The starting design is a 90-residue minibinder that rests its second and third helices against its target, a C_GCAxxG_C_C family protein from Eubacteriales.

Target sequence: MNSKAKKADENHKKGYNCAQAVACAFCDETGIDEKTMFRMMEGHGLGMGGMQGTCGAITGAVAVLGAVNSNGDLEHPVSKSDTYKLSKELVEQFQEKNGAIACKDLKGVETGKMVRSCPGCIEDAATILADILKK

Starting binder: GIERLRRLFEEIRELIRELRKEMSEDERSALDAFIMYLKVSDDAGEAFRHLFAFLLVNFPGNERAKELKERVDRLSEEEKAIIVEMFRQQ

Here is the predicted structure of the unmutated complex.
């Protein structure tokens, strides 16, 4: 398990939700303090509250991509297409590995059969994110 | 009445407590997510269906889980919502 995935796992064991766990593990990459990231990401847990939304491990990772890749130009917002490419790559790799991206589908709410656990989703999203950020 | 629903709530809570002891860390994480959804959901019937689907897929021979699922399925939506409120008050 890479160091960021291990940190995200430790965060989750402390009671962070999936989005908080992943995003806070990468705070040193973002310039955002952990408390601010923790608060921002809280609403992303449980598939944005209703399990029908995207897995919080994915949305936490995507938030980090934005924080790292965006040039932050409020006057001329020109970096979004490059950021979208990275987000798309992360989501596609996660979906290829697991077969689903929505919280409800990963937890198997319709079938009762879990596709990927929350710790597993956290590990996968953090690992994919770390690999993307190395490039 | 309310006493019947409170007893059912307690029986479901005890089932969850006992099954949690037999779960892996991954299964406990999923259980926690289903319980959280039950607490925040506006559709008590859907939330109970998801919870019991999870429990019975993972513990298919558990006769207590089957019995409690059937008792919950027979409740009105209002009665299910009352039990959900009992979960929220923990």
């Amino acid at each position: 398990m890479n160091s960021k995935a291990k940190k995200a796992d430790e965060n989750h064991k402390k009671g962070y939700n999936c989005a908080q766990a992943v995003a806070c593990a990468f705070c040193d990459e973002t310039g955002i303090d952990e408390k601010t990231m923790f608060r921002m990401m809280e609403g992303h847990g449980l598939g944005m509250g209703g399990m029908q939304g995207t897995c919080g491990a994915i949305t936490g990772a995507v938030a980090v991509l934005g924080a790292v890749n965006s040039n932050g130009d409020l006057e001329h917002p020109v970096s979004k297409s490059d950021t979208y490419k990275l987000s798309k790559e992360l989501v596609e790799q996660f979906q290829e590995k697991n077969g689903a991206i929505a919280c409800k589908d990963l937890k198997g709410v319709e079938t009762g059969k879990m596709v990927r656990s929350c710790p597993g989703c956290i590990e996968d999203a953090a690992t994919i994110l770390a690999d993307i950020l190395k490039k | 009445g309310i006493e019947r629903l409170r007893r059912l709530f307690e029986e479901i809570r005890e089932l969850i407590r006992e099954l949690r002891k037999e779960m892996s860390e991954d299964e406990r994480s999923a259980l926690d997510a289903f319980i959280m959804y039950l607490k925040v959901s506006d559709d008590a019937g859907e939330a109970f269906r998801h919870l019991f689907a999870f429990l019975l897929v993972n513990f298919p021979g558990n006769e207590r889980a089957k019995e409690l699922k059937e008792r919950v399925d027979r409740l009105s939506e209002e009665e299910k919502a009352i039990i959900v409120e009992m979960f929220r008050q923990q």

All structures and effects on binding described here are computed predictions, not measurements.

On binder helix 2, E25 forms a salt bridge with target K13, and D26 hydrogen-bonds to target S117. S29 lies against target P119, F34 against target V109, M36 against target L46, and Y37 against target G50 and M51. On helix 3, H50 meets target V109 and V57 meets target G112. Residues not marked as the target's belong to the binder.

Q: F34 rests on target V109. What does F34Q do?

A: Predicted affinity stays about the same, so the starting design is kept. Glutamine still touches target V109 and hydrogen-bonds to its backbone. The binder shifts, with M36 reaching target M51 and Y37 hydrogen-bonding to target K104, while the contacts with target S117 and P119 disappear. These gains and losses may cancel.

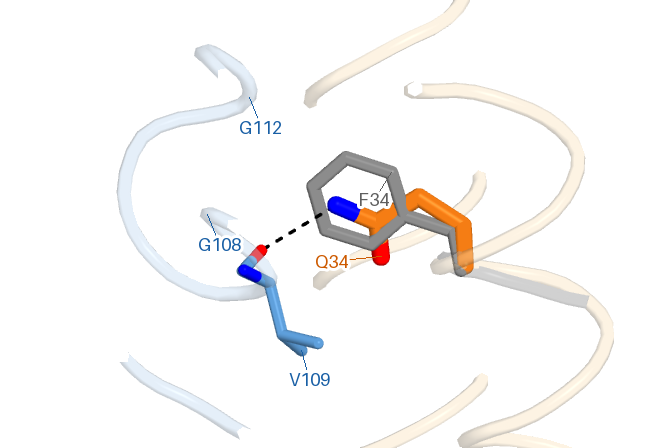
F34Q near target G108, V109 and G112, with the old side chain gray, the new one orange and target residues blue. In every panel, a dashed line is a polar contact in that particular model; some don't hold up in repeat predictions, and the text doesn't count them.

Q: D26 hydrogen-bonds to target S117. How does D26Y fare?

A: Predicted affinity falls. The mutant cannot be placed reliably on the target, but a bulky ring may be a poor substitute for a small hydrogen-bonding acid.

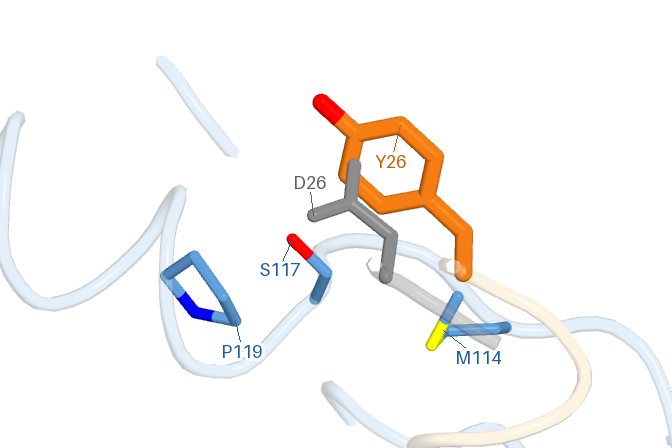
D26Y with target M114, S117 and P119.

Q: A30, on helix 2, only grazes target M114. What about A30S?

A: Predicted affinity is essentially unchanged, and the replacement is not kept. The pose is uncertain, leaving the hydroxyl's role unknown.

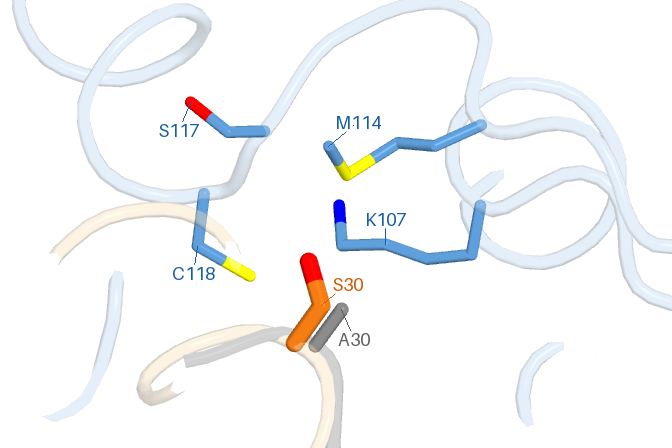
A30S with target K107, M114, S117 and C118.

Q: F34 contacts target V109, and F54 on helix 3 brushes target G112. What follows from F34Q+F54R?

A: The pair is expected to reduce affinity, and no dependable pose emerges. Since F34Q alone makes little difference, suspicion falls on the arginine or the combination.

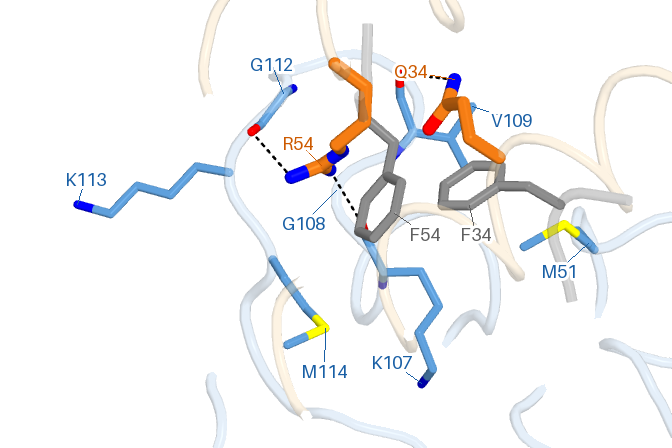
F34Q+F54R with target M51, V109, G112 and their neighbors.

Q: What if F34L puts leucine in place of the ring beside target V109?

A: Predicted affinity is lower, and the binding geometry is unclear. Leucine may fall short because it offers neither phenylalanine's flat surface nor glutamine's hydrogen bond.

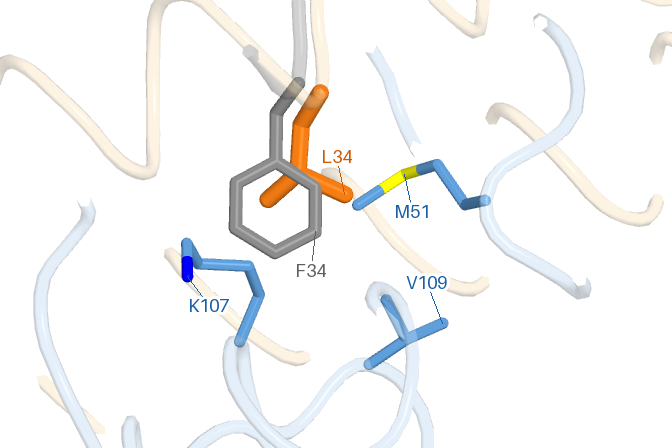
F34L with target M51, K107 and V109.

Q: On helix 3, H50 leans on target V109 and A53 skims target G112. What does H50I+A53T bring?

A: Predicted affinity rises sharply, and this becomes the best design so far. I50 keeps the contact with target V109, while T53 lightly touches the target loop from V109 to G112. F34 trades target V109 for target M51, and N58 gains a hydrogen bond to the backbone of target G112. Nonpolar isoleucine plausibly suits valine better than histidine does, though neither replacement is tested alone.

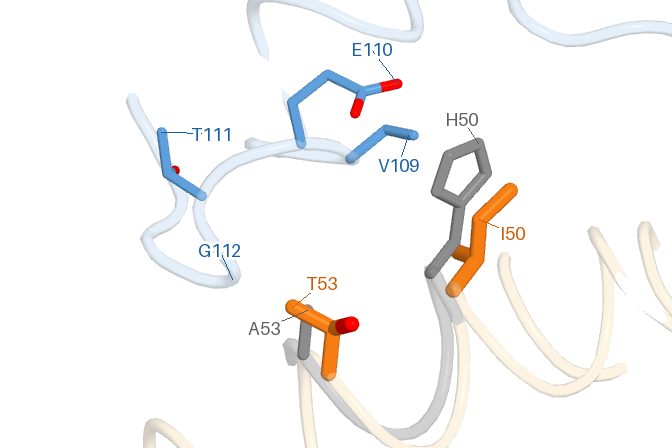
H50I+A53T with target V109, E110, T111 and G112.

Q: With H50I+A53T carried forward, Y37 covers target L46, G50 and M51. What happens with Y37R?

A: Predicted affinity falls steeply. Arginine hydrogen-bonds to the backbone of target G50 and still touches target G50 and M51, but loses target L46. This largely nonpolar patch seems to prefer a ring to a flexible, charged chain.

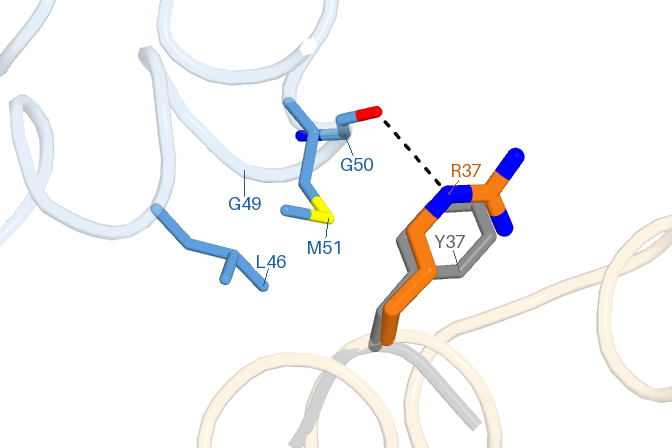
Y37R with target L46, G49, G50 and M51.

Q: R49, on helix 3, has no lasting contact with the target. Does R49H matter?

A: It is expected to reduce affinity. Histidine finds no regular partner either, so the contacts do not explain the loss.

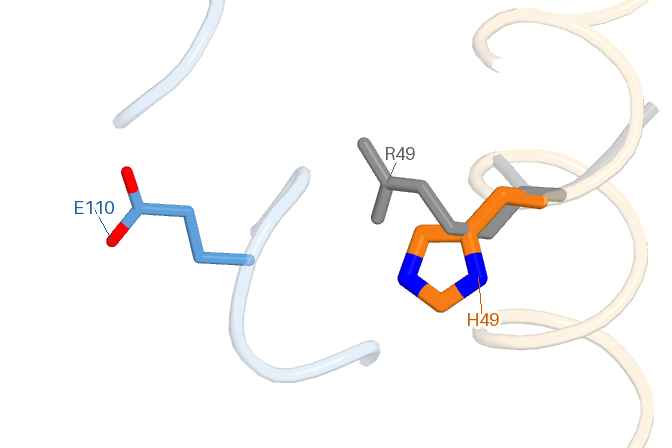
R49H with target E110.

Q: N58, on helix 3, hydrogen-bonds to the backbone of target G112. What is the effect of N58F?

A: Predicted affinity is much lower, with no trustworthy pose. A phenylalanine side chain cannot make that hydrogen bond, which may help hold the target loop.

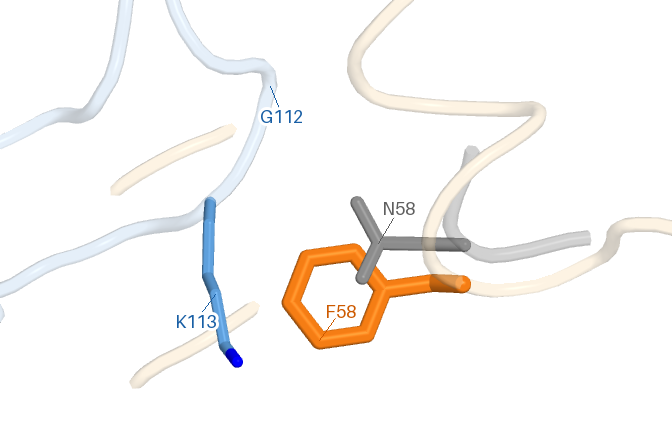
N58F with target G112 and K113.

Q: V40, on helix 2, just reaches target L46 and G49, while R49 lacks a stable target partner. How does V40I+R49Y compare?

A: Predicted affinity falls a long way. I40 makes the same faint contacts, and Y49 merely grazes target E110. Neither accounts for so large a drop.

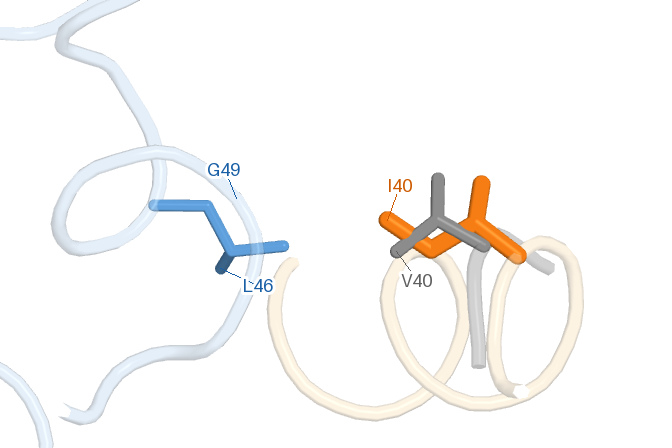
V40I with target L46 and G49.

Q: S29 sits against target P119, and R49 stays largely clear of the target. What comes of S29H+R49K?

A: This mutant is expected to reduce affinity greatly. H29 touches target H12 as well as P119, and K49 remains unengaged. The contacts offer no clear cause, and either replacement could be responsible.

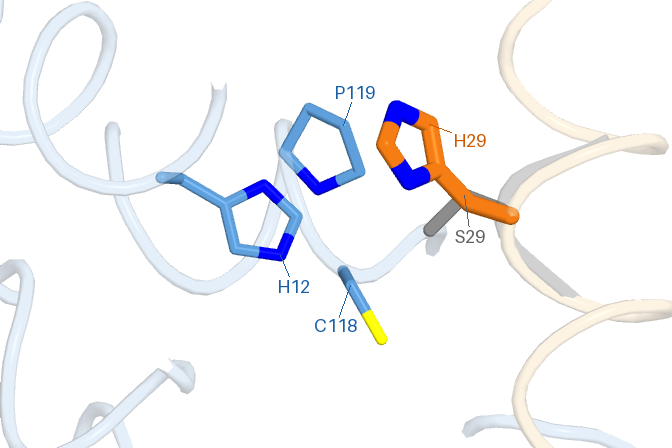
S29H with target H12, C118 and P119.

Q: E25 now only brushes target K13, and D26 hydrogen-bonds to target S117. What does E25N+D26E change?

A: Predicted affinity is lower. N25 has no consistent target contact, E26 lies against target M114 and S117 without the hydrogen bond, and Y37 loses target L46. These losses, or removing an acid near target K13, may contribute.

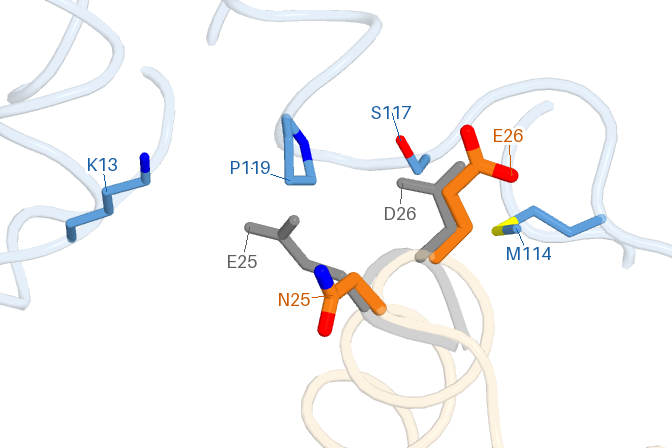
E25N+D26E with target K13, M114, S117 and P119.

Q: A33, on helix 2, makes only glancing contact with target L46. What about A33D?

A: It is expected to enhance affinity, and joins H50I+A53T in the best design so far. Aspartate presses against target L46 and K107 and forms a salt bridge with that lysine, while I50 gains target M51. The likely benefit is a charge pairing that alanine cannot provide.

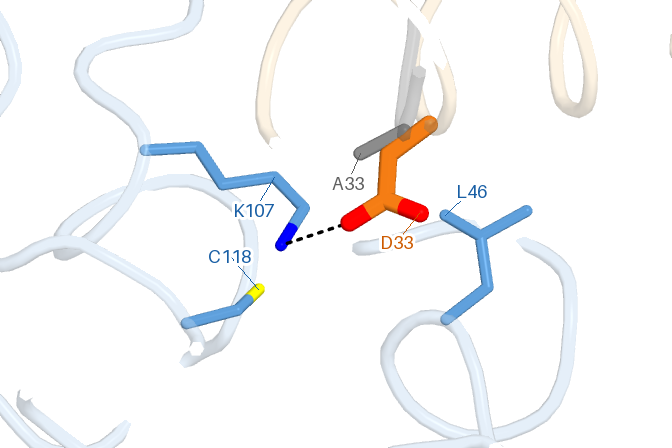
A33D with target L46, K107 and C118.

Q: S29 meets target P119, and F54 lightly touches target G112. How does S29V+F54S turn out?

A: Predicted affinity falls. V29 retains target P119, but S54 has no sustained target contact. D26 loses its contact with target M114, and N58 its hydrogen bond to target G112. Removing the ring may unsettle helix 3, although the valine could also contribute.

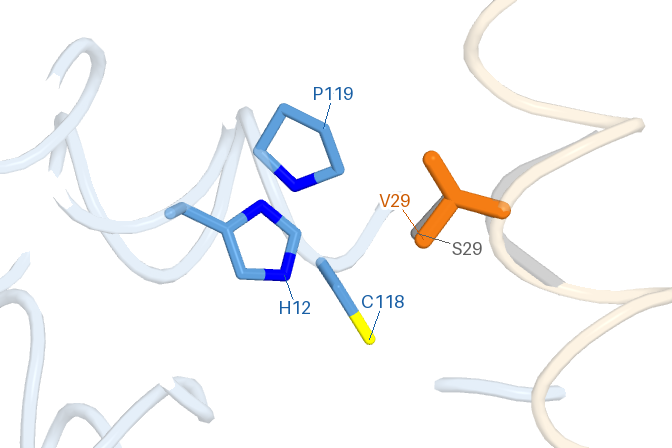
S29V with target H12, C118 and P119.

Q: S29 contacts target P119, and A30 skims target M114. What happens with S29D+A30Q?

A: Predicted affinity is higher, and both replacements are carried forward. D29 stays on target P119. Q30 lies along target K107 and M114 and hydrogen-bonds to that lysine's backbone, while the salt bridge from E25 to target K13 is lost. Glutamine's longer reach may help, but the gain belongs to the pair.

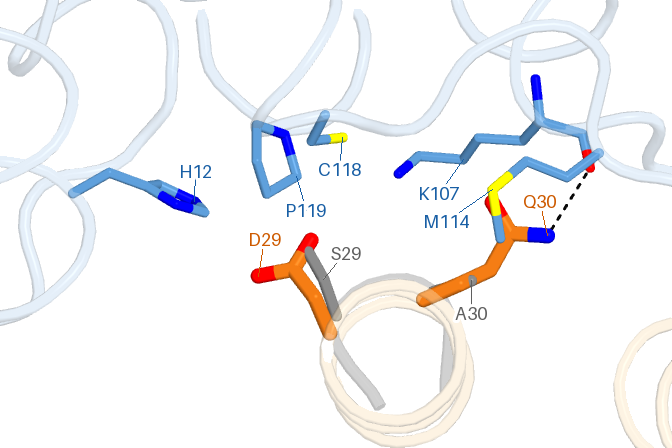
S29D+A30Q with target H12, K107, M114, C118 and P119.

Q: D26 touches target M114 and hydrogen-bonds to target S117, while Y37 covers target L46, G50 and M51. What does D26E+Y37F do?

A: Predicted affinity hardly moves, and the pair is not kept. E26 touches both of its target neighbors without the hydrogen bond, and F37 covers the same patch as tyrosine. Unless the replacements offset each other, neither that bond nor the tyrosine hydroxyl seems essential here.

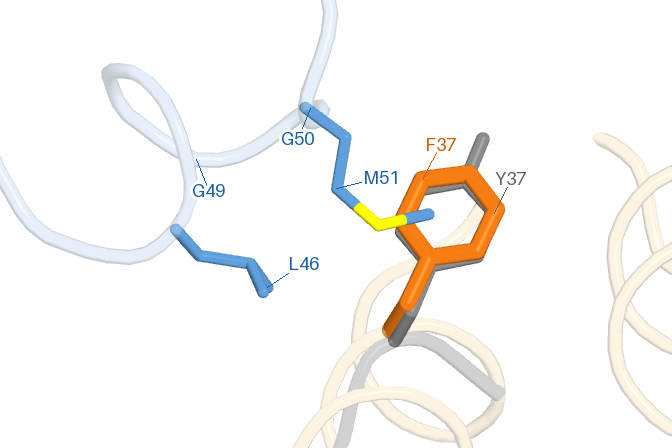
Y37F with target L46, G49, G50 and M51.

Q: F54 only grazes target G112. What is the effect of F54L?

A: Predicted affinity falls sharply. Leucine grazes the same residue, but Q30 no longer lies against target K107, I50 loses target M51, and N58 loses its hydrogen bond to target G112. The ring may support the interface indirectly by positioning other binder residues, which would also fit the losses in mutants containing F54R or F54S.

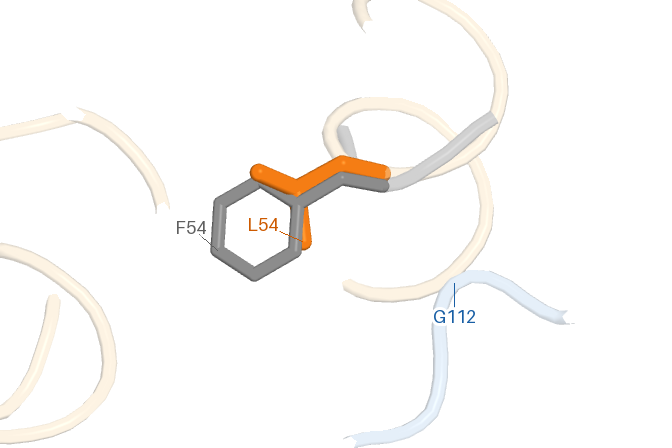
F54L with target G112.

The best design overall carries S29D+A30Q+A33D+H50I+A53T. Its predicted affinity is far higher than the starting design's, and its interface is modelled with confidence.

Final binder: GIERLRRLFEEIRELIRELRKEMSEDERDQLDDFIMYLKVSDDAGEAFRILFTFLLVNFPGNERAKELKERVDRLSEEEKAIIVEMFRQQ

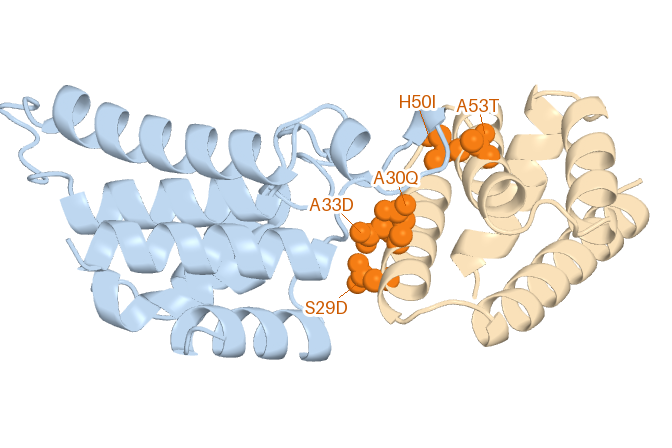
The final complex, with the target pale blue, the binder pale orange and side chains that differ from the start as orange spheres.

Against this target, the predictions favor a polar stretch on binder helix 2: an acid at 33 to pair with target K107, aspartate at 29 together with glutamine at 30 beside target P119, K107 and M114, and an acid at 26 by target S117. Farther along, they favor nonpolar contact, with F34 against target M51, K107 and V109, M36 against target L46, and an aromatic ring at 37 over target L46, G50 and M51. On helix 3, they favor I50 together with T53 near target V109, V57 against target G112 and K113, and N58 hydrogen-bonding to the loop backbone.

The predictions argue against bulky rings at binder positions 26 and 58, leucine at 34 and arginine at 37. They also favor keeping R49 and F54: although these have little direct contact with the target, every mutant that changes either has lower predicted affinity.